The target is the archaeal large ribosomal subunit protein uL29.

Target sequence: MAQLKSEQIRKMSKEERNEQLKQLHETLLRQRASVAMGGAPSNPGLIKSVRQQIARILTINRMEDIKK

Starting binder sequence: SARAARERILESMKRTIRRLAPLAPSSPRLRELVDLRTRIVEAQEKALAGEEVEEEDEDYAFLDIDTLRDLLKHFRENGARIAASQ

Predicted structure:
């Protein structure tokens, strides 16, 4: 999953940002489940990147809500 | 270093908070903006110090330096716009 930059996220609608959040949370869940089931090893860089993306989108959502 | 750059951004956010906080009682939007900045700064500082971050603010601690710079820019712009409309 390619990282979205802050300016791209701001151009998205709130619905689009929430869809991205849903996909990011699913990615995080799949990564953790894969390790638990004895699958591919956890990728710490991916997990960190996904968590940073989630935080970025959540914060921009809040900031955009304040601007209204 | 990356830590030092992060600390400088957080100090800049704190200066903006101090400037705008007196106007917050008269503006619900400004109050929310000040609250958001304050929670981001506190979560980041706790993470840097190795302290526990409150569960509701854990995501703020994960913000990367590029995102913090972007947020600082937009905090300044939004704060100024809201303050000017007072």
């Amino acid at each position: 999953m390619a990282q979205l930059k802050s300016e791209q996220i701001r151009k998205m609608s709130k619905e689009e940002r929430n869809e991205q959040l849903k996909q990011l949370h699913e990615t995080l869940l799949r990564q953790r489940a894969s390790v638990a089931m004895g699958g591919a090893p956890s990728n710490p860089g991916l997990i960190k990147s996904v968590r940073q993306q989630i935080a970025r989108i959540l914060t921009i959502n809040r900031m955009e809500d304040i601007k209204k | 270093s990356a830590r030092a750059a992060r600390e400088r951004i957080l100090e800049s956010m704190k200066r903006t908070i101090r400037r705008l906080a007196p106007l917050a009682p008269s503006s619900p939007r400004l109050r929310e903006l000040v609250d958001l900045r304050t929670r981001i700064v506190e979560a980041q500082e706790k993470a840097l110090a190795g302290e526990e971050v409150e569960e509701e603010d854990e995501d703020y601690a994960f913000l990367d330096i590029d995102t913090l710079r972007d947020l600082l820019k937009h905090f300044r712009e939004n704060g100024a716009r809201i303050a000017a409309s007072q």

All structures and binding effects described here are computed estimates that await experimental testing.

The first mutant of the starting binder, which serves as the initial template, is Leu63→Pro/Asn78→Asp. It is predicted to be deleterious. In the template, loop residue Leu63 rests against target Ala55 and Thr59, and Asn78 in helix 4 meets target Lys67. The mutant cannot be placed reliably on the target. Proline may distort the loop while removing nonpolar surface, but the two substitutions are not separated here.

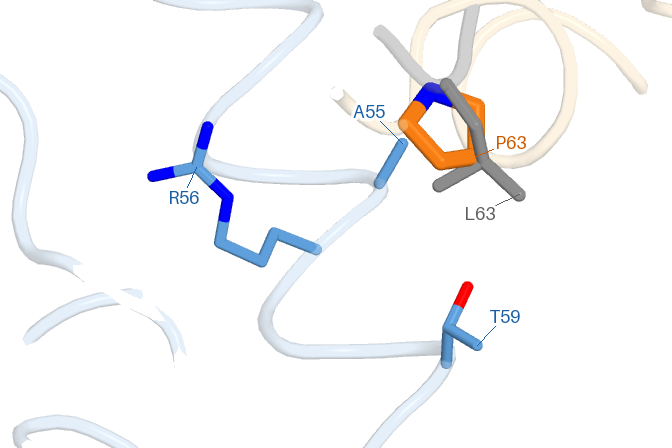
Leu63→Pro is shown with target Ala55, Arg56 and Thr59, with the old side chain in gray, the new one in orange and target residues in blue. These views use one predicted model apiece and draw its polar contacts as dashes; the description keeps to bonds found in a majority of the models.

Glu32→Tyr/Phe62→Gln is disfavored by the calculation. Glu32 in binder helix 2 originally lies against target Ile66, and Phe62 in helix 3 against target Arg51. With no dependable model of the new complex, it is unclear whether losing the acid or the phenyl ring matters more.

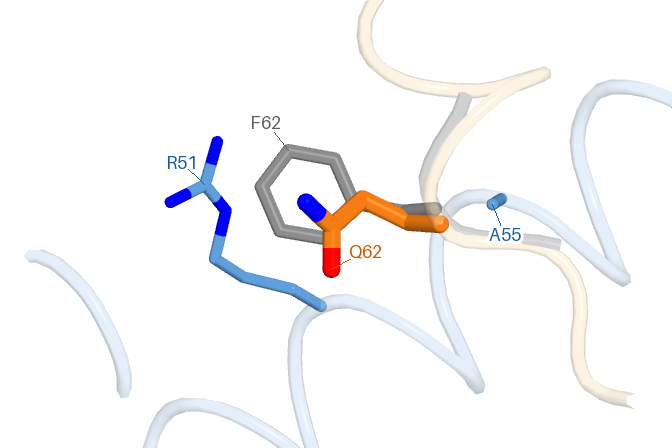
Phe62→Gln is shown beside target Arg51 and Ala55.

The single substitution Arg29→Leu is predicted to destabilize the complex. From helix 2, Arg29 donates a hydrogen bond to the backbone of target Lys67. A leucine side chain cannot do this, which may be why the mutant has no well-defined binding mode.

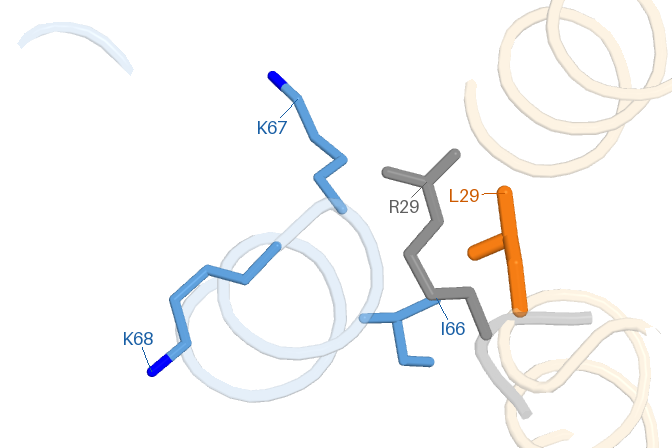
Arg29→Leu appears with target Ile66, Lys67 and Lys68.

With Arg29→Ala/Ala61→Gly, the modelled interface deteriorates. The donor to the target Lys67 backbone is again removed, and the binder's placement is again uncertain. Ala61 has no persistent target contact, although glycine could loosen helix 3. Both position 29 mutants are consistent with a useful role for arginine.

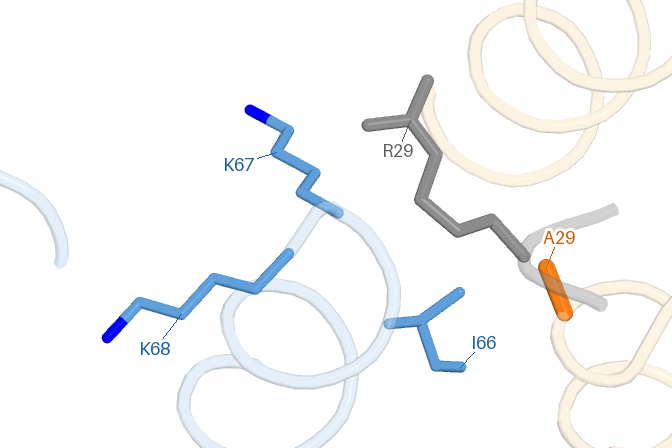
Arg29→Ala is drawn with target Ile66, Lys67 and Lys68.

Arg37→Phe/Phe62→Leu is predicted to be strongly beneficial. Arg37 in helix 2 has no lasting partner, whereas phenylalanine settles against target Met63, a good match for an aromatic ring. Leu62 preserves the contact with target Arg51 and adds a backbone hydrogen bond to target Gln52. Elsewhere, binder Leu33 engages target Ile66, while binder Asp59 leaves target Leu58. Fuller nonpolar coverage plausibly contributes, though either substitution could supply much of the gain. This mutant becomes the template.

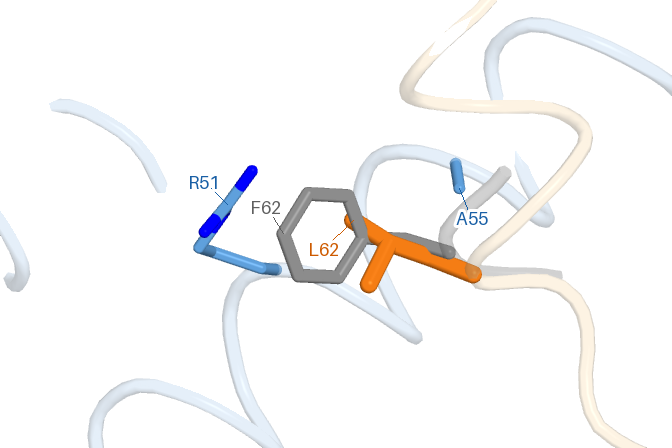
Phe62→Leu is shown near target Arg51 and Ala55.

The calculation disfavors His74→Arg. In helix 4, histidine hydrogen-bonds to target Arg10 and lies against both that residue and target Met63. Arginine keeps the packing and forms a salt bridge with target Glu64, but it exchanges the hydrogen bond for a close approach of positive charges. Binder Asn78 also loses target Lys67. These costs appear to outweigh the new ion pair.

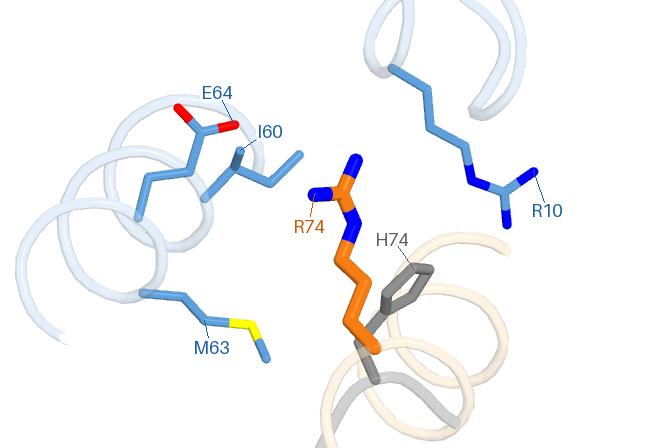
His74→Arg appears among target Arg10, Ile60, Met63 and Glu64.

Leu33→Trp/Tyr60→Trp is predicted to destabilize the complex severely. In helix 2, Leu33 touches target Ile66, and tryptophan extends this to target Met63 and Lys67. Position 60 in helix 3 only grazes the target with either side chain. Meanwhile, binder Leu36 loses target Ile66 and binder Leu63 loses target Thr59, suggesting that the bulky rings are accommodated at the expense of existing packing.

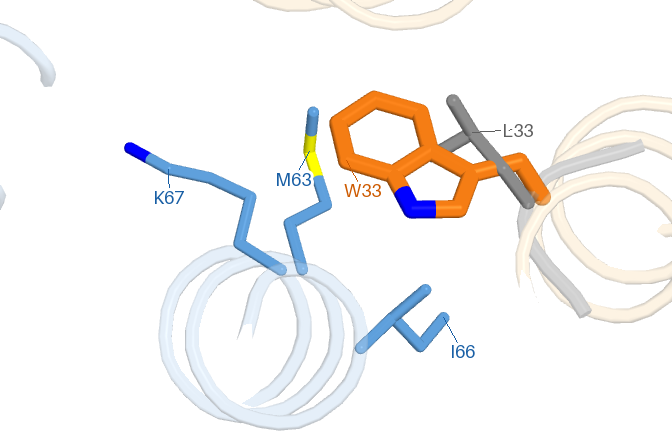
Leu33→Trp is drawn with target Met63, Ile66 and Lys67.

For Leu33→Val/Asp64→Leu, the modelled interface deteriorates sharply. Valine still reaches target Ile66. In the binder's loop, however, the salt bridge from Asp64 to target Arg56 gives way to a leucine contact with target Gln52. The lost charge pairing is the likelier cause, though the smaller residue at position 33 may contribute.

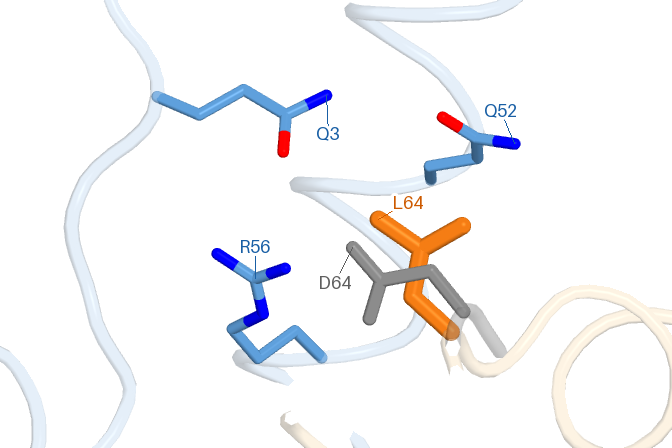
Asp64→Leu is shown with target Gln3, Gln52 and Arg56.

Asp59→Leu/Leu71→Arg is predicted to be highly deleterious. In the template, Asp59 in helix 3 sits against target Ala55, and Leu71 in helix 4 covers target Thr59. No reliable arrangement emerges for the mutant. Removing an acid and adding a base probably suits this arginine-rich surface poorly, especially where the base replaces a packed leucine.

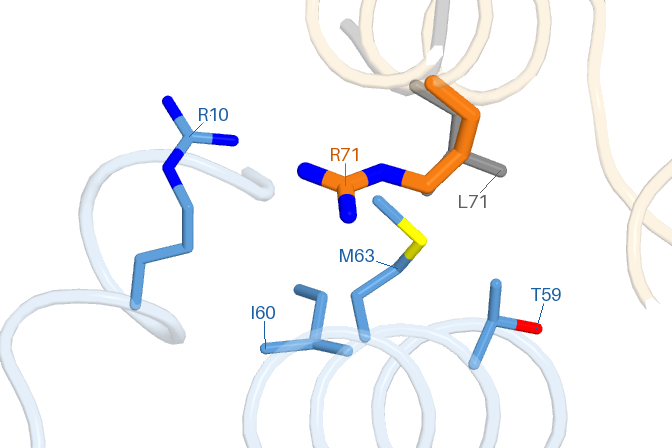
Leu71→Arg appears with target Arg10, Thr59, Ile60 and Met63.

Leu36→Val/Asp59→Glu is predicted to be neutral. Leu36 in helix 2 spans target Arg62, Met63 and Ile66, of which valine reaches only Arg62. The longer Glu59 keeps target Ala55 and adds Leu58, while binder Asn78 loses target Lys67. Gains and losses may cancel, or each may be small. The template is unchanged.

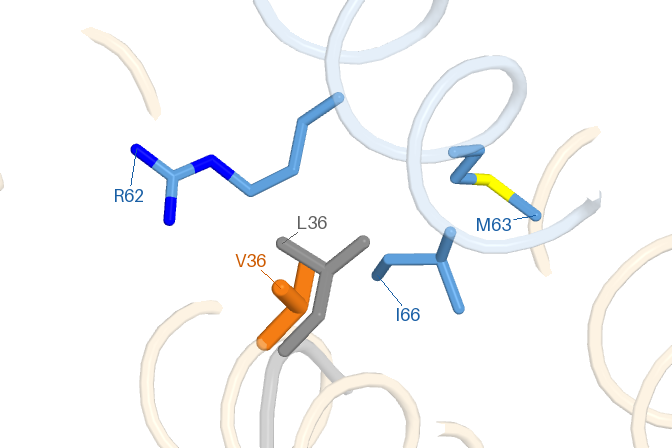
Leu36→Val is shown beside target Arg62, Met63 and Ile66.

On its own, Phe37→Leu is disfavored by the calculation. Leucine fails to maintain the ring's contact with target Met63. This isolates a contribution from Phe37 and suggests that nonpolar character is insufficient without the reach or flat face of the ring.

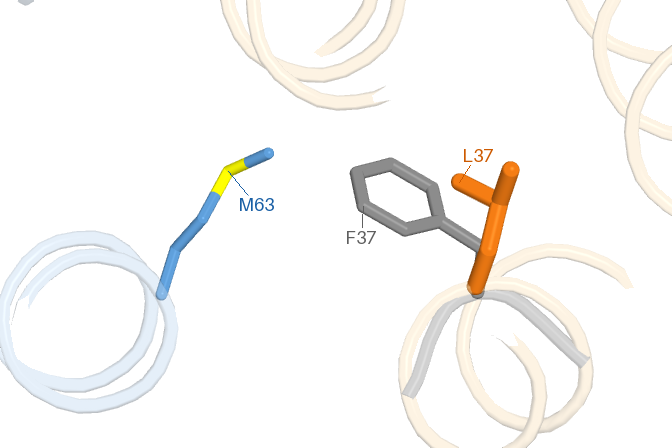
Phe37→Leu is drawn with target Met63.

Phe37→Gln/Asn78→Leu leaves the modelled interface about as favorable as before. Glutamine also gives up target Met63, but Leu78 contacts target Ile66 in addition to the Lys67 that asparagine touches. The added packing may compensate for the missing ring, although neither substitution is examined alone. Neither is carried forward.

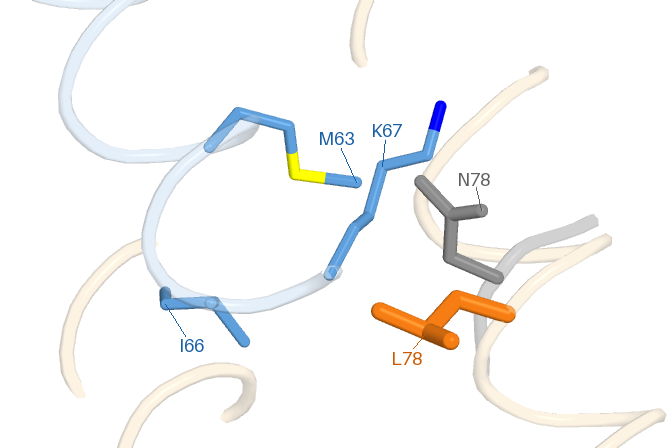
Asn78→Leu appears with target Met63, Ile66 and Lys67.

Asp64→Tyr is predicted to destabilize the complex greatly. Tyrosine hydrogen-bonds to target Gln3 and Arg56 and lies against target Gln52 and Arg56, while binder Asp66 takes over the salt bridge to Arg56. These apparently favorable contacts do not explain the result. One inference is that a compact carboxylate at position 64 itself is hard to replace.

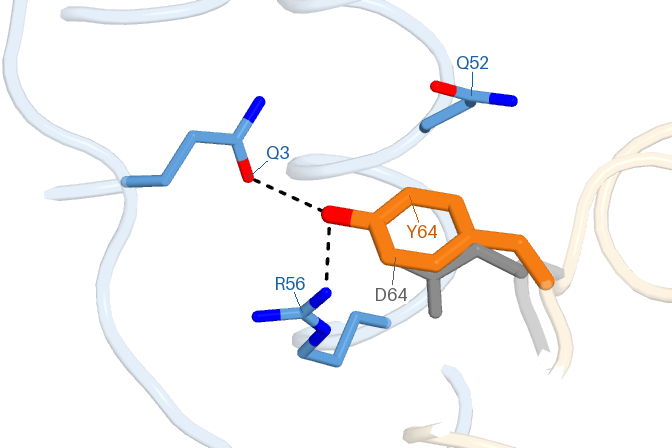
Asp64→Tyr is shown with target Gln3, Gln52 and Arg56.

The mutant Asp64→Asn is predicted to be deleterious. Asparagine has nearly the shape of aspartate but no charge, and the salt bridge dwindles to glancing contact with target Gln52 and Arg56. This points to the charge as important. The larger penalties in the leucine and tyrosine mutants may reflect an additional cost of bulk.

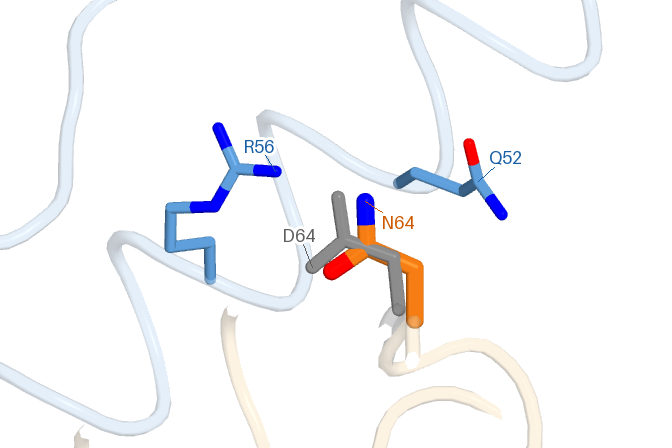
Asp64→Asn is drawn beside target Gln52 and Arg56.

With Leu33→Lys/Asp59→Gly, the modelled interface deteriorates. Lysine retains leucine's contact with target Ile66, but glycine scarcely reaches target Ala55. Binder Leu36 and Asn78 also disengage from target Ile66 and Lys67, respectively. A more flexible helix 3 and a more positive binder facing a basic surface are both plausible causes.

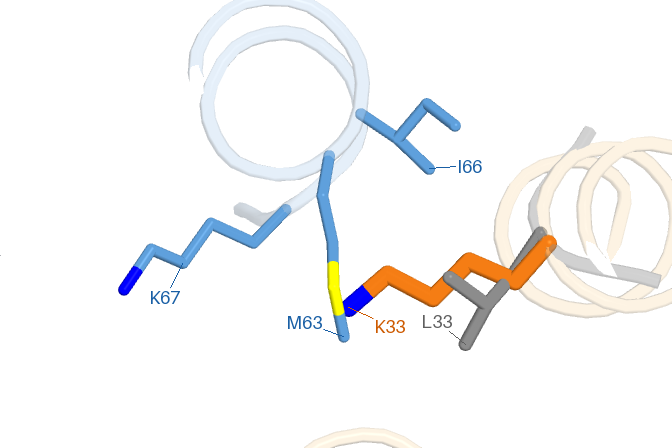
Leu33→Lys appears near target Met63, Ile66 and Lys67.

The calculation strongly disfavors Asp70→Ala. Asp70 in helix 4 forms a salt bridge with target Arg10 and rests against target Ser6. Alanine loses the bridge and only brushes the serine. As at position 64, an acid placed opposite a target arginine seems to be central to recognition.

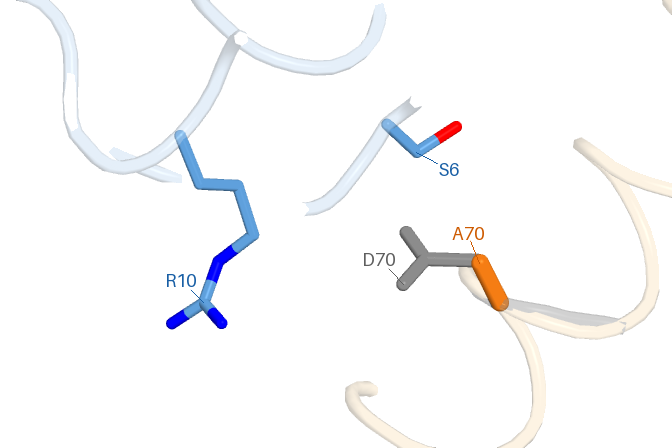
Asp70→Ala is shown with target Ser6 and Arg10.

Asn78→Asp alone is predicted to stabilize the complex, and this mutant becomes the template. Asparagine lies against target Lys67, whereas aspartate makes only marginal contact with target Met63 and Lys67, so direct contacts do not account for the gain. Longer-range attraction to the basic surface is a possibility. The result also suggests that proline caused the penalty in Leu63→Pro/Asn78→Asp, although that mutant has a different template.

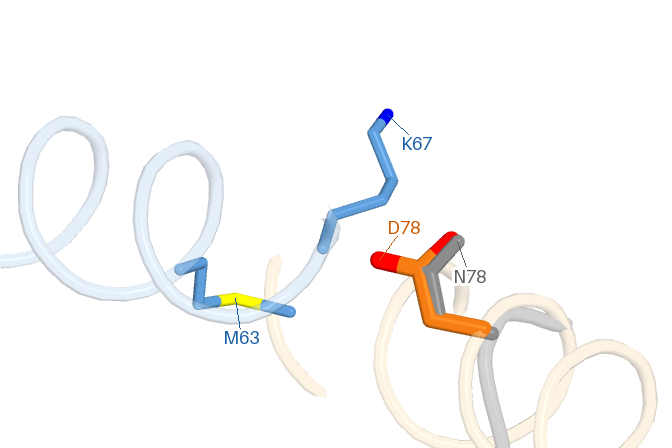
Asn78→Asp is drawn with target Met63 and Lys67.

Phe37→Leu/His74→Phe is predicted to be markedly deleterious. Leu37 again falls short of target Met63. Phe74 touches target Met63 and Lys67, but abandons histidine's hydrogen bond and packing with target Arg10. A salt bridge that this template makes between binder Glu32 and target Arg62 also disappears. Since Phe37→Leu alone costs less in the preceding template, losing the histidine probably adds to the penalty.

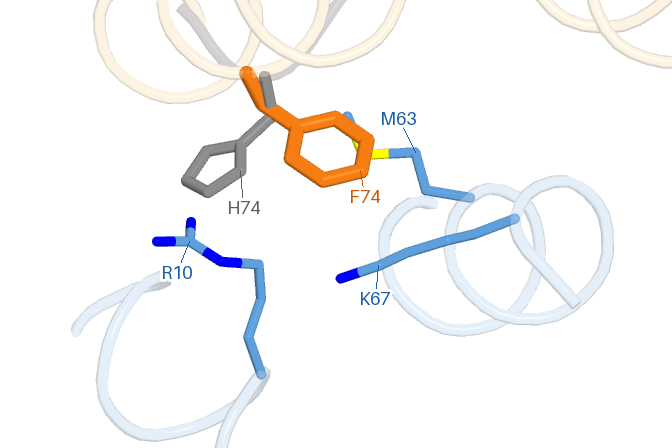
His74→Phe appears among target Arg10, Met63 and Lys67.

Tyr60→Phe/Leu63→Tyr is disfavored by the calculation. Position 60 skims target Thr59 before and after, while Tyr63 keeps leucine's contact with target Ala55 and adds a hydrogen bond to Thr59. However, binder Arg39 now approaches the similarly charged target Arg62, and binder Leu36 loses target Ile66. These shifts may outweigh both the hydrogen bond and a new contact between binder Asp78 and target Lys67. The template is retained.

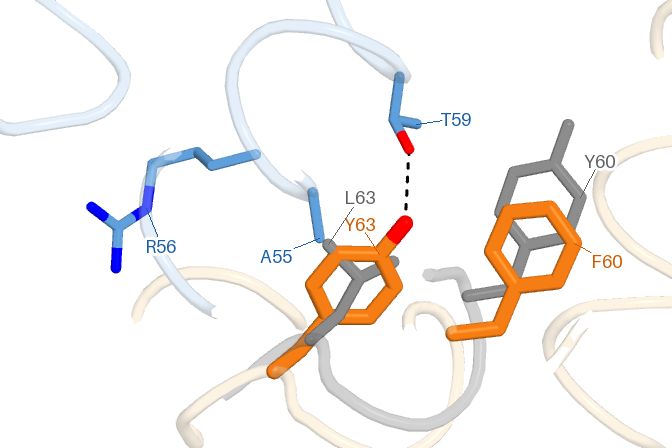
Tyr60→Phe/Leu63→Tyr is shown with target Ala55, Arg56 and Thr59.

The best design of the series carries Arg37→Phe/Phe62→Leu/Asn78→Asp. The calculation strongly favors it over the starting binder, and its interface is modelled with confidence.

Final binder sequence: SARAARERILESMKRTIRRLAPLAPSSPRLRELVDLFTRIVEAQEKALAGEEVEEEDEDYALLDIDTLRDLLKHFREDGARIAASQ

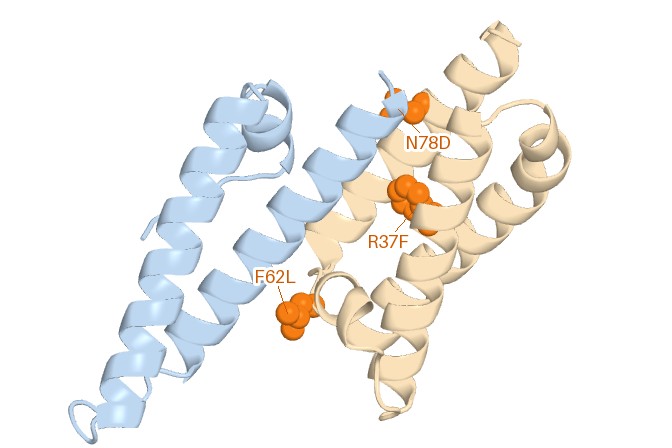
The whole final complex is shown with the target in pale blue, the binder in pale orange and the side chains of Arg37→Phe/Phe62→Leu/Asn78→Asp as orange spheres.

Against this face of uL29, the predictions favor a binder that pairs acids with the target's arginines and covers the neighboring nonpolar surface. The clearest preferences are for Asp64 opposite target Arg56 and Asp70 opposite target Arg10, with His74 offering Arg10 a hydrogen bond. An acid is also preferred to asparagine at binder position 78, near target Lys67, even without a salt bridge. Binder Arg29 is a useful positive residue, apparently because it bonds to the backbone of that lysine.

For packing, the predictions favor phenylalanine at binder position 37 against target Met63. Leucines serve at positions 33 and 36 against target Ile66, and at positions 62, 63 and 71 against target Arg51, Ala55 and Thr59, respectively, although the evidence for these comes only from paired substitutions. The calculations argue against neutralizing the binder's key aspartates or placing a positive charge beside target Arg10. More tentatively, they disfavor proline in the loop, glycine in helix 3, and large rings or basic residues in place of the packed leucines, even when the new side chain adds contacts of its own.